Interviewer: This site on holo-[acyl-carrier-protein] synthase from Rhodococcus sp. ABRD24 is mostly strands, mixing greasy side chains with polar and charged groups. How does a binder cover the grease without stranding the rest away from water?

The target is MMSYMIGIGIDLVEVQGLKKALERTPILGPRLFGPSELDRSVESLAGCFAAKEALAKALGGGDLPWGDVEVIPLASGQPTLHLTGKVAARAHVLGVSKPHLTITHDGGFAAAIVLLEGERRGWR

The starting 65-residue minibinder is MIEIEITRDSIRILRSGNDEHKVYPGVRIGKDLSDEDLRKAARILLSLLDSAEREYGIKVRFRVI

Predicted starting complex, target first:
């Protein structure tokens, strides 16, 4: 059970749309994804992008450097978020102790939800 | 409680009750989906939310418009 939700974000990415964008603009992939992510299928990349967008929304929006967010699969295949730099600092300021990530894809879409567990700022 | 609103061109996260949390930004789908694609997107999102509710113990309420 999550102790307290700091934020939540959801995003949906059309897989074919991302594929076309990546093909048209060769530098886009390296801009959106780190080296560990780039070897993945376009469906998996759509999931990663949805996860990063959902995280940005859960943190309250604004500019988030994509290099500070990496989607890392566990041995089980379960995706996790690795936060560094400015993104980690923002999560810390908000009181986030654990980001939760769920990704699914089917029917030509990828969807992700990010839930930020932590302590309510300003309690008492 | 989390309340989610799904339309043909967007998905929005709303909060219900007396919580001071803001309405979270929604998902922009980028274009008007066909009825079939909208159904698929809604199904995937509902499956995702069901998994999140089961795994994280959050309570989610949603409506489709």
């Amino acid at each position: 059970m999550m102790s307290y939700m700091i934020g939540i974000g959801i995003d949906l990415v059309e897989v074919q749309g991302l594929k076309k964008a990546l093909e048209r603009t060769p530098i886009l992939g390296p801009r959106l994804f780190g080296p560990s992510e780039l070897d993945r299928s376009v469906e998996s990349l759509a999931g990663c992008f949805a996860a990063k967008e959902a995280l940005a929304k859960a943190l309250g929006g604004g500019d988030l450097p994509w290099g500070d967010v990496e989607v890392i699969p566990l041995a089980s295949g379960q995706p996790t978020l690795h936060l560094t730099g400015k993104v980690a600092a923002r999560a810390h300021v908000l009181g986030v102790s654990k980001p939760h990530l769920t990704i699914t894809h089917d029917g030509g879409f990828a969807a992700a939800i990010v839930l930020l567990e932590g302590e309510r700022r300003g309690w008492r | 409680m989390i309340e989610i609103e799904i339309t043909r061109d967007s998905i929005r996260i709303l909060r219900s009750g007396n919580d001071e949390h803001k309405v979270y930004p929604g998902v922009r789908i980028g274009k008007d989906l066909s009825d079939e694609d909208l159904r698929k997107a809604a199904r995937i999102l509902l499956s995702l939310l069901d998994s999140a509710e089961r795994e994280y113990g959050i309570k989610v309420r949603f409506r489709v418009i």

Designer: Every structure and binding outcome here is a prediction, with no measurement behind it. Each trial makes substitutions in the template, the best binder so far. Residues are the binder's unless I assign them to the target.

Interviewer: Is P25->G with Y56->L a gain, a loss or neutral?

Designer: A predicted loss, so the starting template stays. Position 25 is in a loop and 56 in the helix, but neither design has a reliable placement on the target to explain the result.

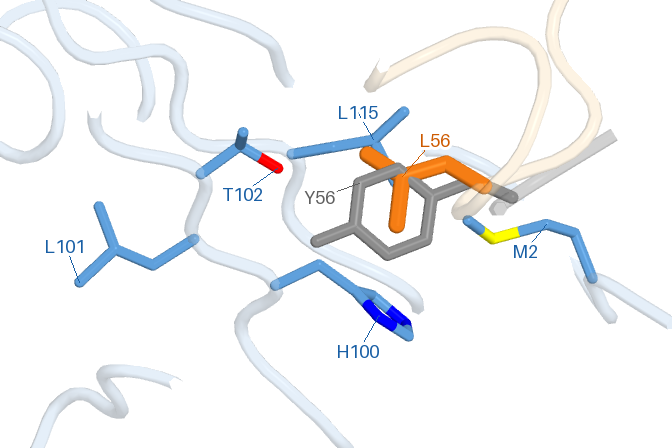
Y56->L near target H100, T102 and L115, with the old side chain gray, the new one orange and target residues blue. Here and below, any dashes link polar atoms that lie close in one sampled model; the text goes by what most predictions agree on, which may be fewer bonds.

Interviewer: Do R15->Y, I44->V, S47->K and E55->K disrupt association?

Designer: No, predicted association improves, and all four enter the template. A definite pose emerges, with strand residue Y15 against target M5 and I8. On the helix, V44 meets target T104, H105, D106 and A111, K47 forms a salt bridge with target D106, and K55 grazes target T102. Matching both grease and charge plausibly helps, though the credit is shared.

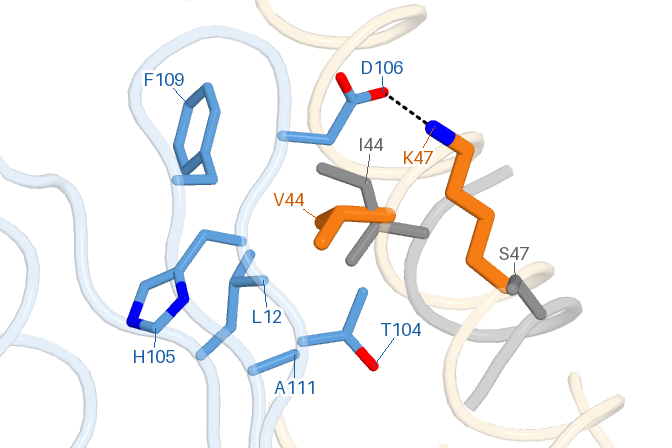
I44->V and S47->K near target T104, H105 and D106.

Interviewer: Do K47->S and Y56->L make a better binder?

Designer: No, it is predicted to be about the same, and the template stays. S47 gives up the salt bridge, while L56 keeps touching target H100 and L115 but loses a hydrogen bond to target T102. The contacts don't explain why this costs so little.

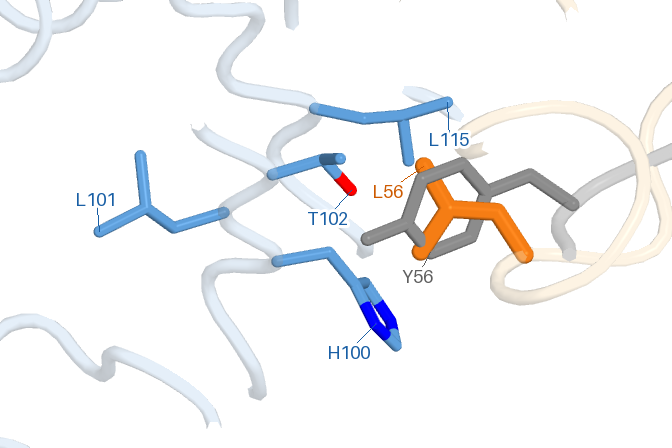
Y56->L near target H100, T102 and L115.

Interviewer: I'm curious whether V27->H with S51->K holds the target more firmly.

Designer: Yes, more firmly in the model, and both are kept. In the loop, valine only rests against the target, whereas H27 hydrogen-bonds to target D11 and the backbone of target L12. The longer K51 reaches from the helix to the backbone of target I103. Either may help by satisfying polar groups.

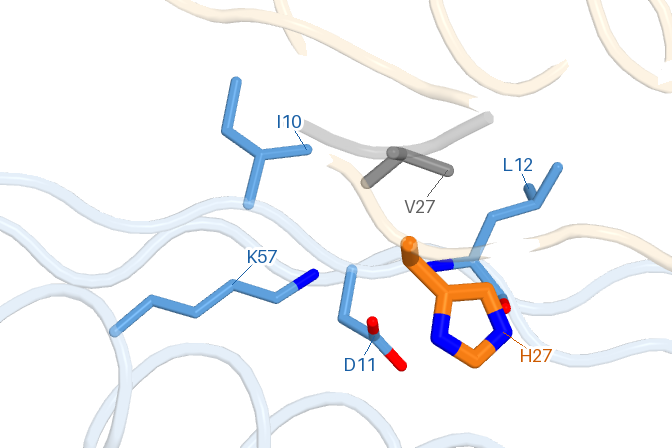
V27->H near target I10, D11, L12 and K57.

Interviewer: Characterise the effect of I13->V with R43->H.

Designer: Favourable: computed binding improves, and both carry forward. The smaller strand residue V13 retains target I8 and I10 but leaves target G9. On the helix, H43 replaces a salt bridge to target D106 with a hydrogen bond and packing. Meanwhile K47 pairs with target D106 and K31 with target E14, so the benefit may be partly indirect.

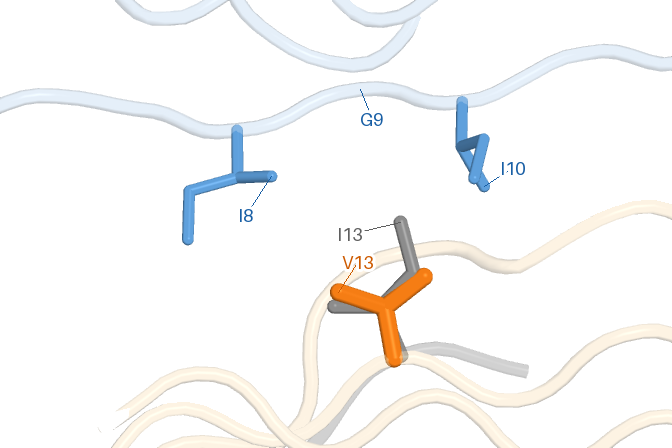
I13->V near target I8, G9 and I10.

Interviewer: What do D37->N and A52->T do to binding?

Designer: They weaken predicted binding, so the template stands. Both are in the helix. N37 removes a like charge near target E14, yet draws away from target F109, and K31's salt bridge disappears. T52's closer fit against target I113 apparently doesn't compensate.

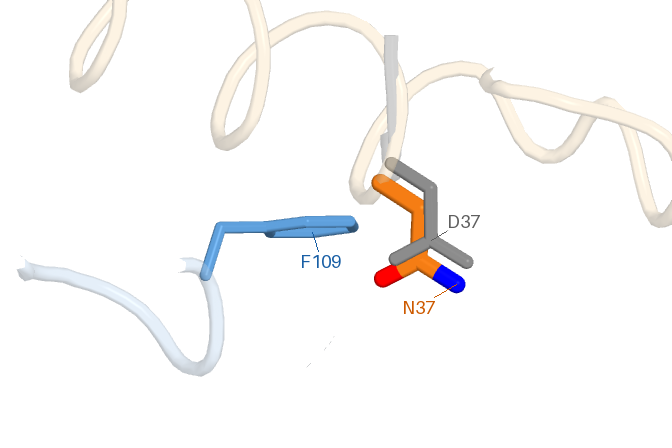
D37->N near target F109.

Interviewer: How would you label N18->D, Y24->A, A52->T and I58->V together?

Designer: A large predicted loss, and none is kept. Strand residue 24 loses its ring and its contact with target G7. Loop residues 18 and 58 lose their light touches on the target, while T52 again meets target I113. Thinner coverage may be responsible, but no substitution is isolated.

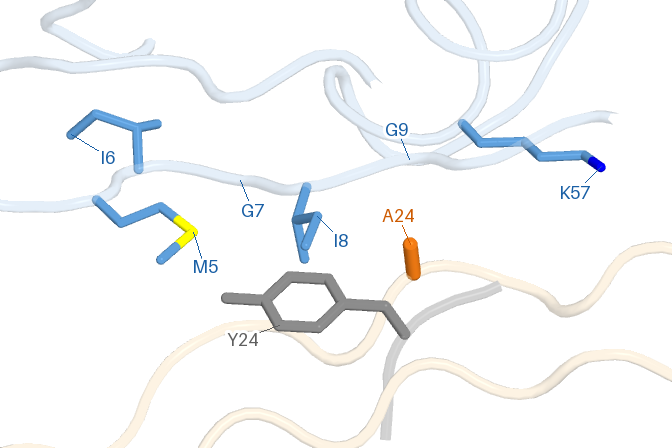
Y24->A near target G7 and I8.

Interviewer: Do V13->I, Y15->F, A41->L and L49->Y disrupt association?

Designer: Yes, severely in the prediction, so the template stays. In it, strand residues V13 and Y15 cover target M5, I8 and I10, while helix residues A41 and L49 lie by target F109 and I113 respectively. The variant has no dependable pose. Added bulk could crowd the interface, but that is conjecture.

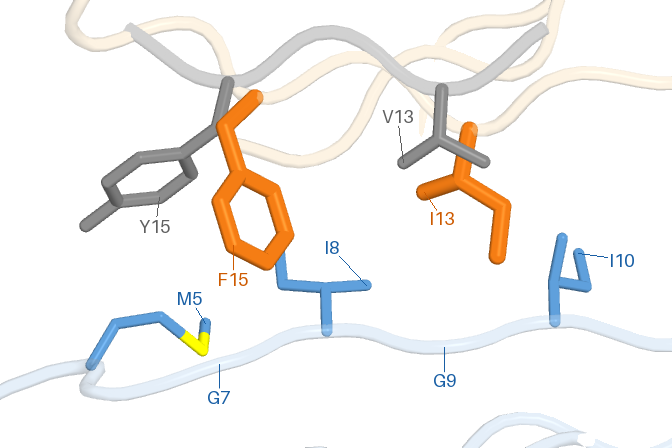
V13->I and Y15->F, laid onto the earlier design's pose, near target M5, I8 and I10.

Interviewer: Is the binder better with Y24->S and K51->E?

Designer: No, it is predicted to be worse, and both are dropped. S24 trades the ring's packing on target G7 and I8 for a hydrogen bond to the latter's backbone. E51 still touches target T102 despite its reversed charge. Loop links to target K57 and E14 also vanish, which may contribute.

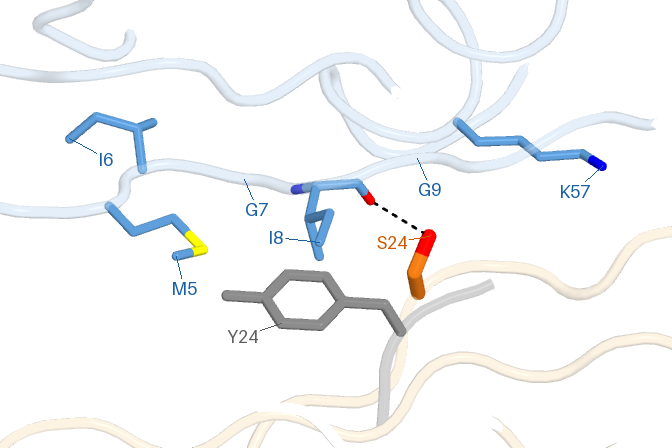
Y24->S near target G7, I8 and K57.

Interviewer: Would K40->S with Y56->L leave the target more firmly bound?

Designer: No, less firmly by prediction, so neither stays. Helix residue 40 still meets target F109, but L56 loses contact with target M2 and hydrogen bonds to target L101 and T102. K31's salt bridge goes too. Since Y56->L also appears in a neutral trial, I can't blame it alone.

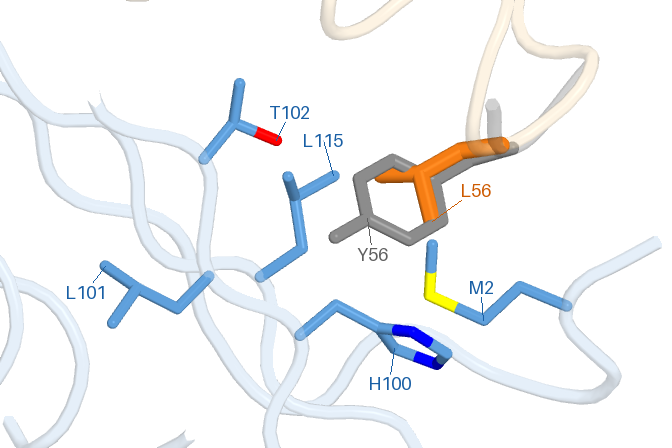
Y56->L near target M2, H100, L101 and T102.

Interviewer: How would you characterise H21->N with A52->T?

Designer: Favourable: modelled binding improves, giving a new template. Strand position 21 has no lasting target contact either way. Where alanine only brushes the surface, T52 hydrogen-bonds to target T102 and rests on target I113, suiting threonine's hydroxyl and methyl. N18 also gains a hydrogen bond to the backbone of target M5. The earlier T52 variants lack the bond to target T102 and fare worse, so context seems to matter.

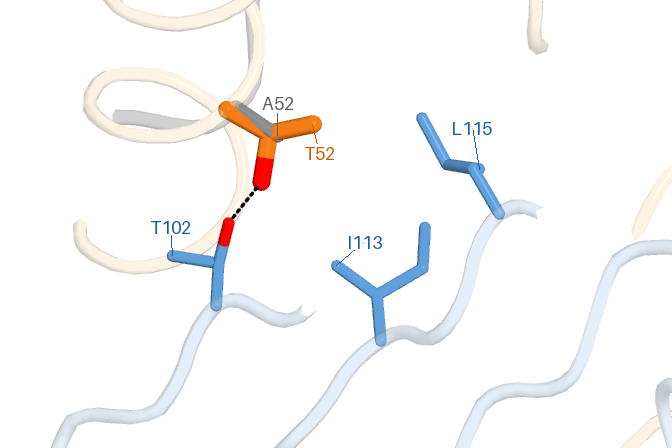
A52->T near target T102, I113 and L115.

Interviewer: What happens with N18->D, H27->L, H43->R and Y56->L?

Designer: Predicted binding weakens sharply, and the template holds. D18 lets go of target Y4 and M5. L27 keeps packing but loses hydrogen bonds to target D11, L12 and K57, and L56 loses one to target L101. R43 restores a salt bridge to target D106, apparently too little to offset those losses.

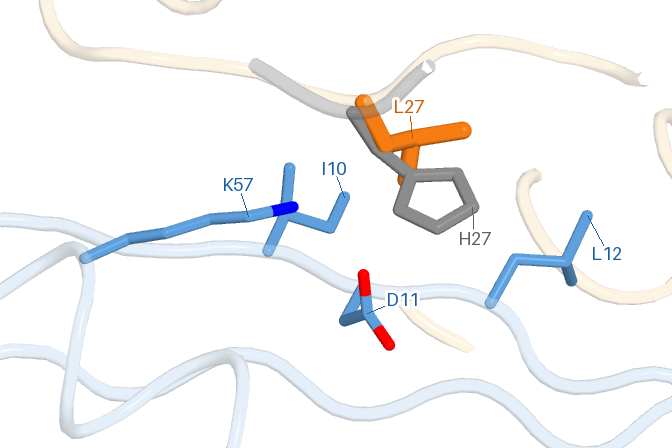
H27->L near target D11, L12 and K57.

Interviewer: Gain, loss or neutral for E20->F with L49->E?

Designer: A large computed loss, so neither is adopted. Strand position 20 makes no steady contact before or after. E49 loses leucine's light touch on target I113, and N18 disengages. A charge beside the greasy helix face may be costly, although the direct contacts explain little.

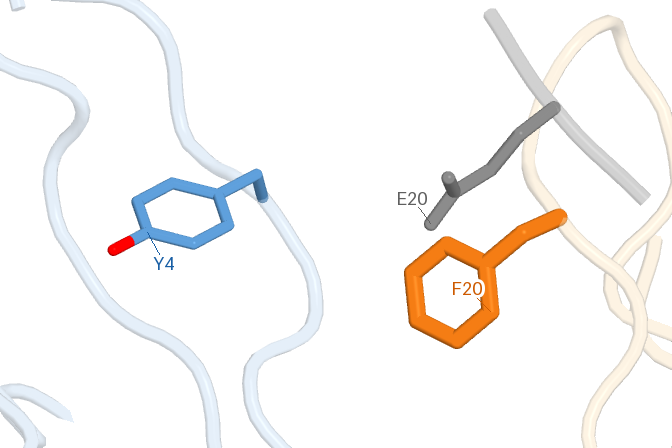
E20->F near target Y4.

Interviewer: Does G26->V with Y56->L disrupt association?

Designer: No, predicted association is essentially unaffected, and the template stays. Loop residue 26 loses its backbone hydrogen bond to target K57, and residue 56 its bond to target L101. New greasy contacts with target I8, I10 and L115 may compensate.

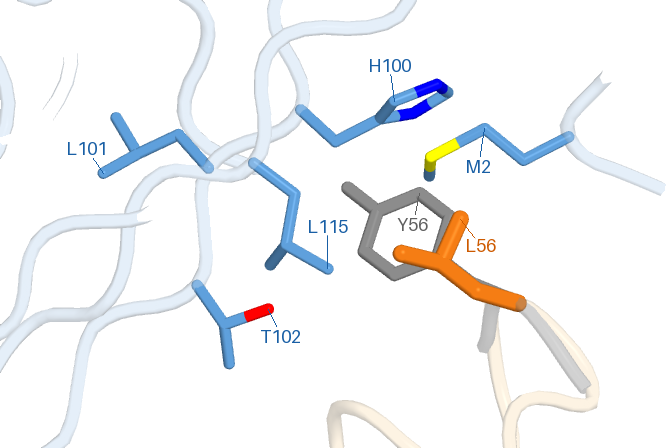
Y56->L near target H100, L101 and L115.

Interviewer: Do D37->N and D50->E improve the binder?

Designer: No, it is predicted to be worse, and neither is kept. N37 still lies against target F109, and helix position 50 stays out of contact. K31 again loses target E14, and T52 loses its hydrogen bond. Those indirect losses may outweigh any relief of charge repulsion.

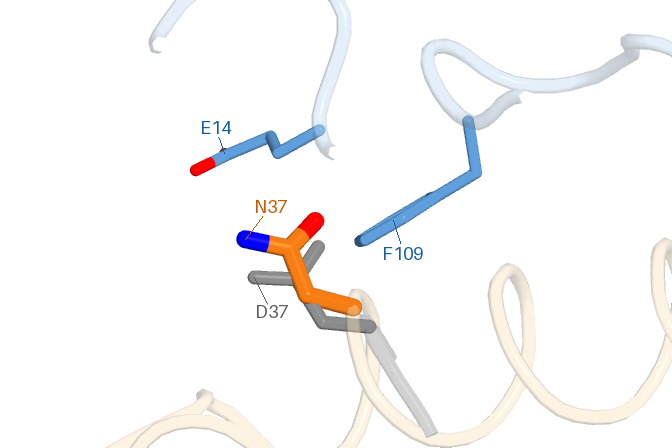
D37->N near target E14 and F109.

Interviewer: I wonder whether I2->V with L48->I gives a firmer hold.

Designer: No, a far weaker one in the model, so the template remains. Strand residue V2 retains target I8. In the helix, I48 keeps most of leucine's neighbours but loses target I10, while N18 and K31 lose their links. Branching nearer the backbone may suit this central spot poorly, though I2->V could contribute.

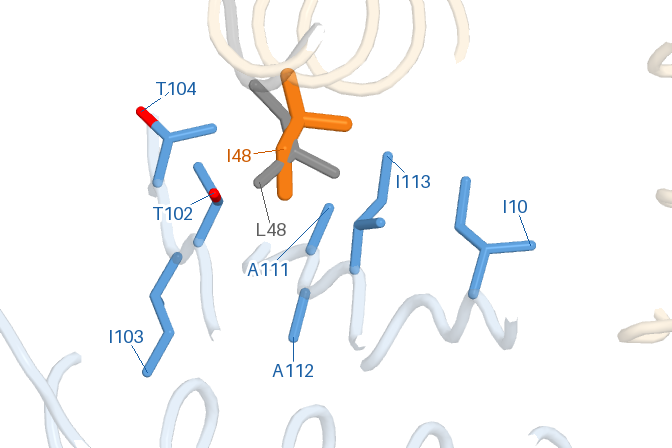
L48->I near target I10, T102, A111 and I113.

Interviewer: Characterise N18->S, E20->V, K31->H and Y56->S together.

Designer: Very unfavourable: predicted binding suffers greatly, and none carries forward. S18 releases target Y4 and M5, loop residue H31 loses the salt bridge to target E14, and little S56 leaves target H100 and L101. Position 20 remains out of contact. Losing several separate anchors probably adds up.

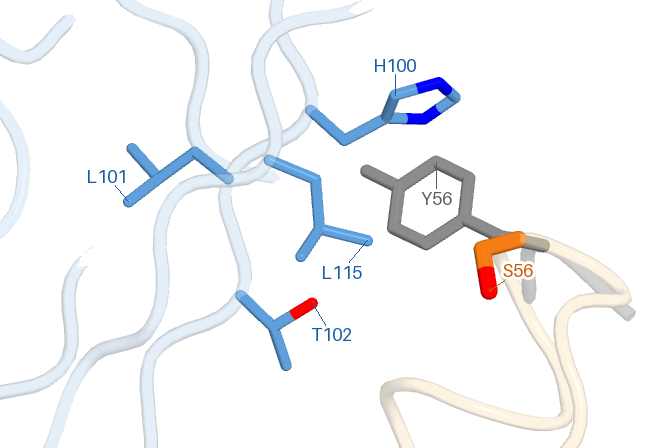
Y56->S near target H100, L101 and L115.

Interviewer: What do N18->D and Y24->S do to binding?

Designer: They greatly weaken predicted binding, leaving the template unchanged. D18 loses target Y4 and M5, perhaps partly because its side chain cannot donate a hydrogen bond as asparagine's can. S24 merely skims the target strand that tyrosine covers. Their shares can't be separated.

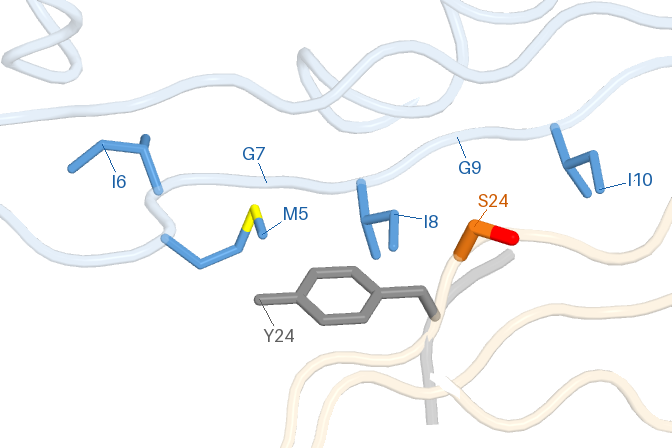
Y24->S near target G7, I8, G9 and I10.

Interviewer: Which design is best overall?

Designer: The template completed by H21->N and A52->T, which also carries I13->V, R15->Y, V27->H, R43->H, I44->V, S47->K, S51->K and E55->K. It is predicted to bind far better than the start, with a confidently modelled interface.

Its sequence is MIEIEITRDSIRVLYSGNDENKVYPGHRIGKDLSDEDLRKAAHVLLKLLDKTERKYGIKVRFRVI

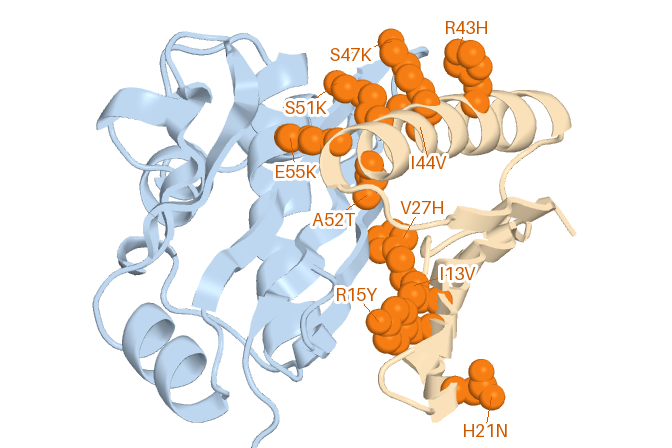
The whole final complex, with the target pale blue, the binder pale orange and side chains that differ from the start as orange spheres.

Interviewer: So what does this target want from a binder?

Designer: The predictions favour a snug, greasy centre: L48 against target I10, A111 and I113, V44 by target T104 and F109, and V13 with the aromatic Y15 and Y24 along the target strand from M5 to I10.

Around that, they favour hydrogen-bonding side chains: N18 for the backbone of target M5, H27 for target D11, H43 for target D106 and T52 for target T102. Lysines at 31 and 47 complement target E14 and D106, though losing K47 is tolerated in one pairing, and leucine sometimes serves at 56.

Because substitutions come in groups, the cautions are inferences. The predictions disfavour variants that shrink Y24, put acids at 18, 49 or 51, change the branching at 48, add bulk at 41 and 49, or turn D37 into asparagine.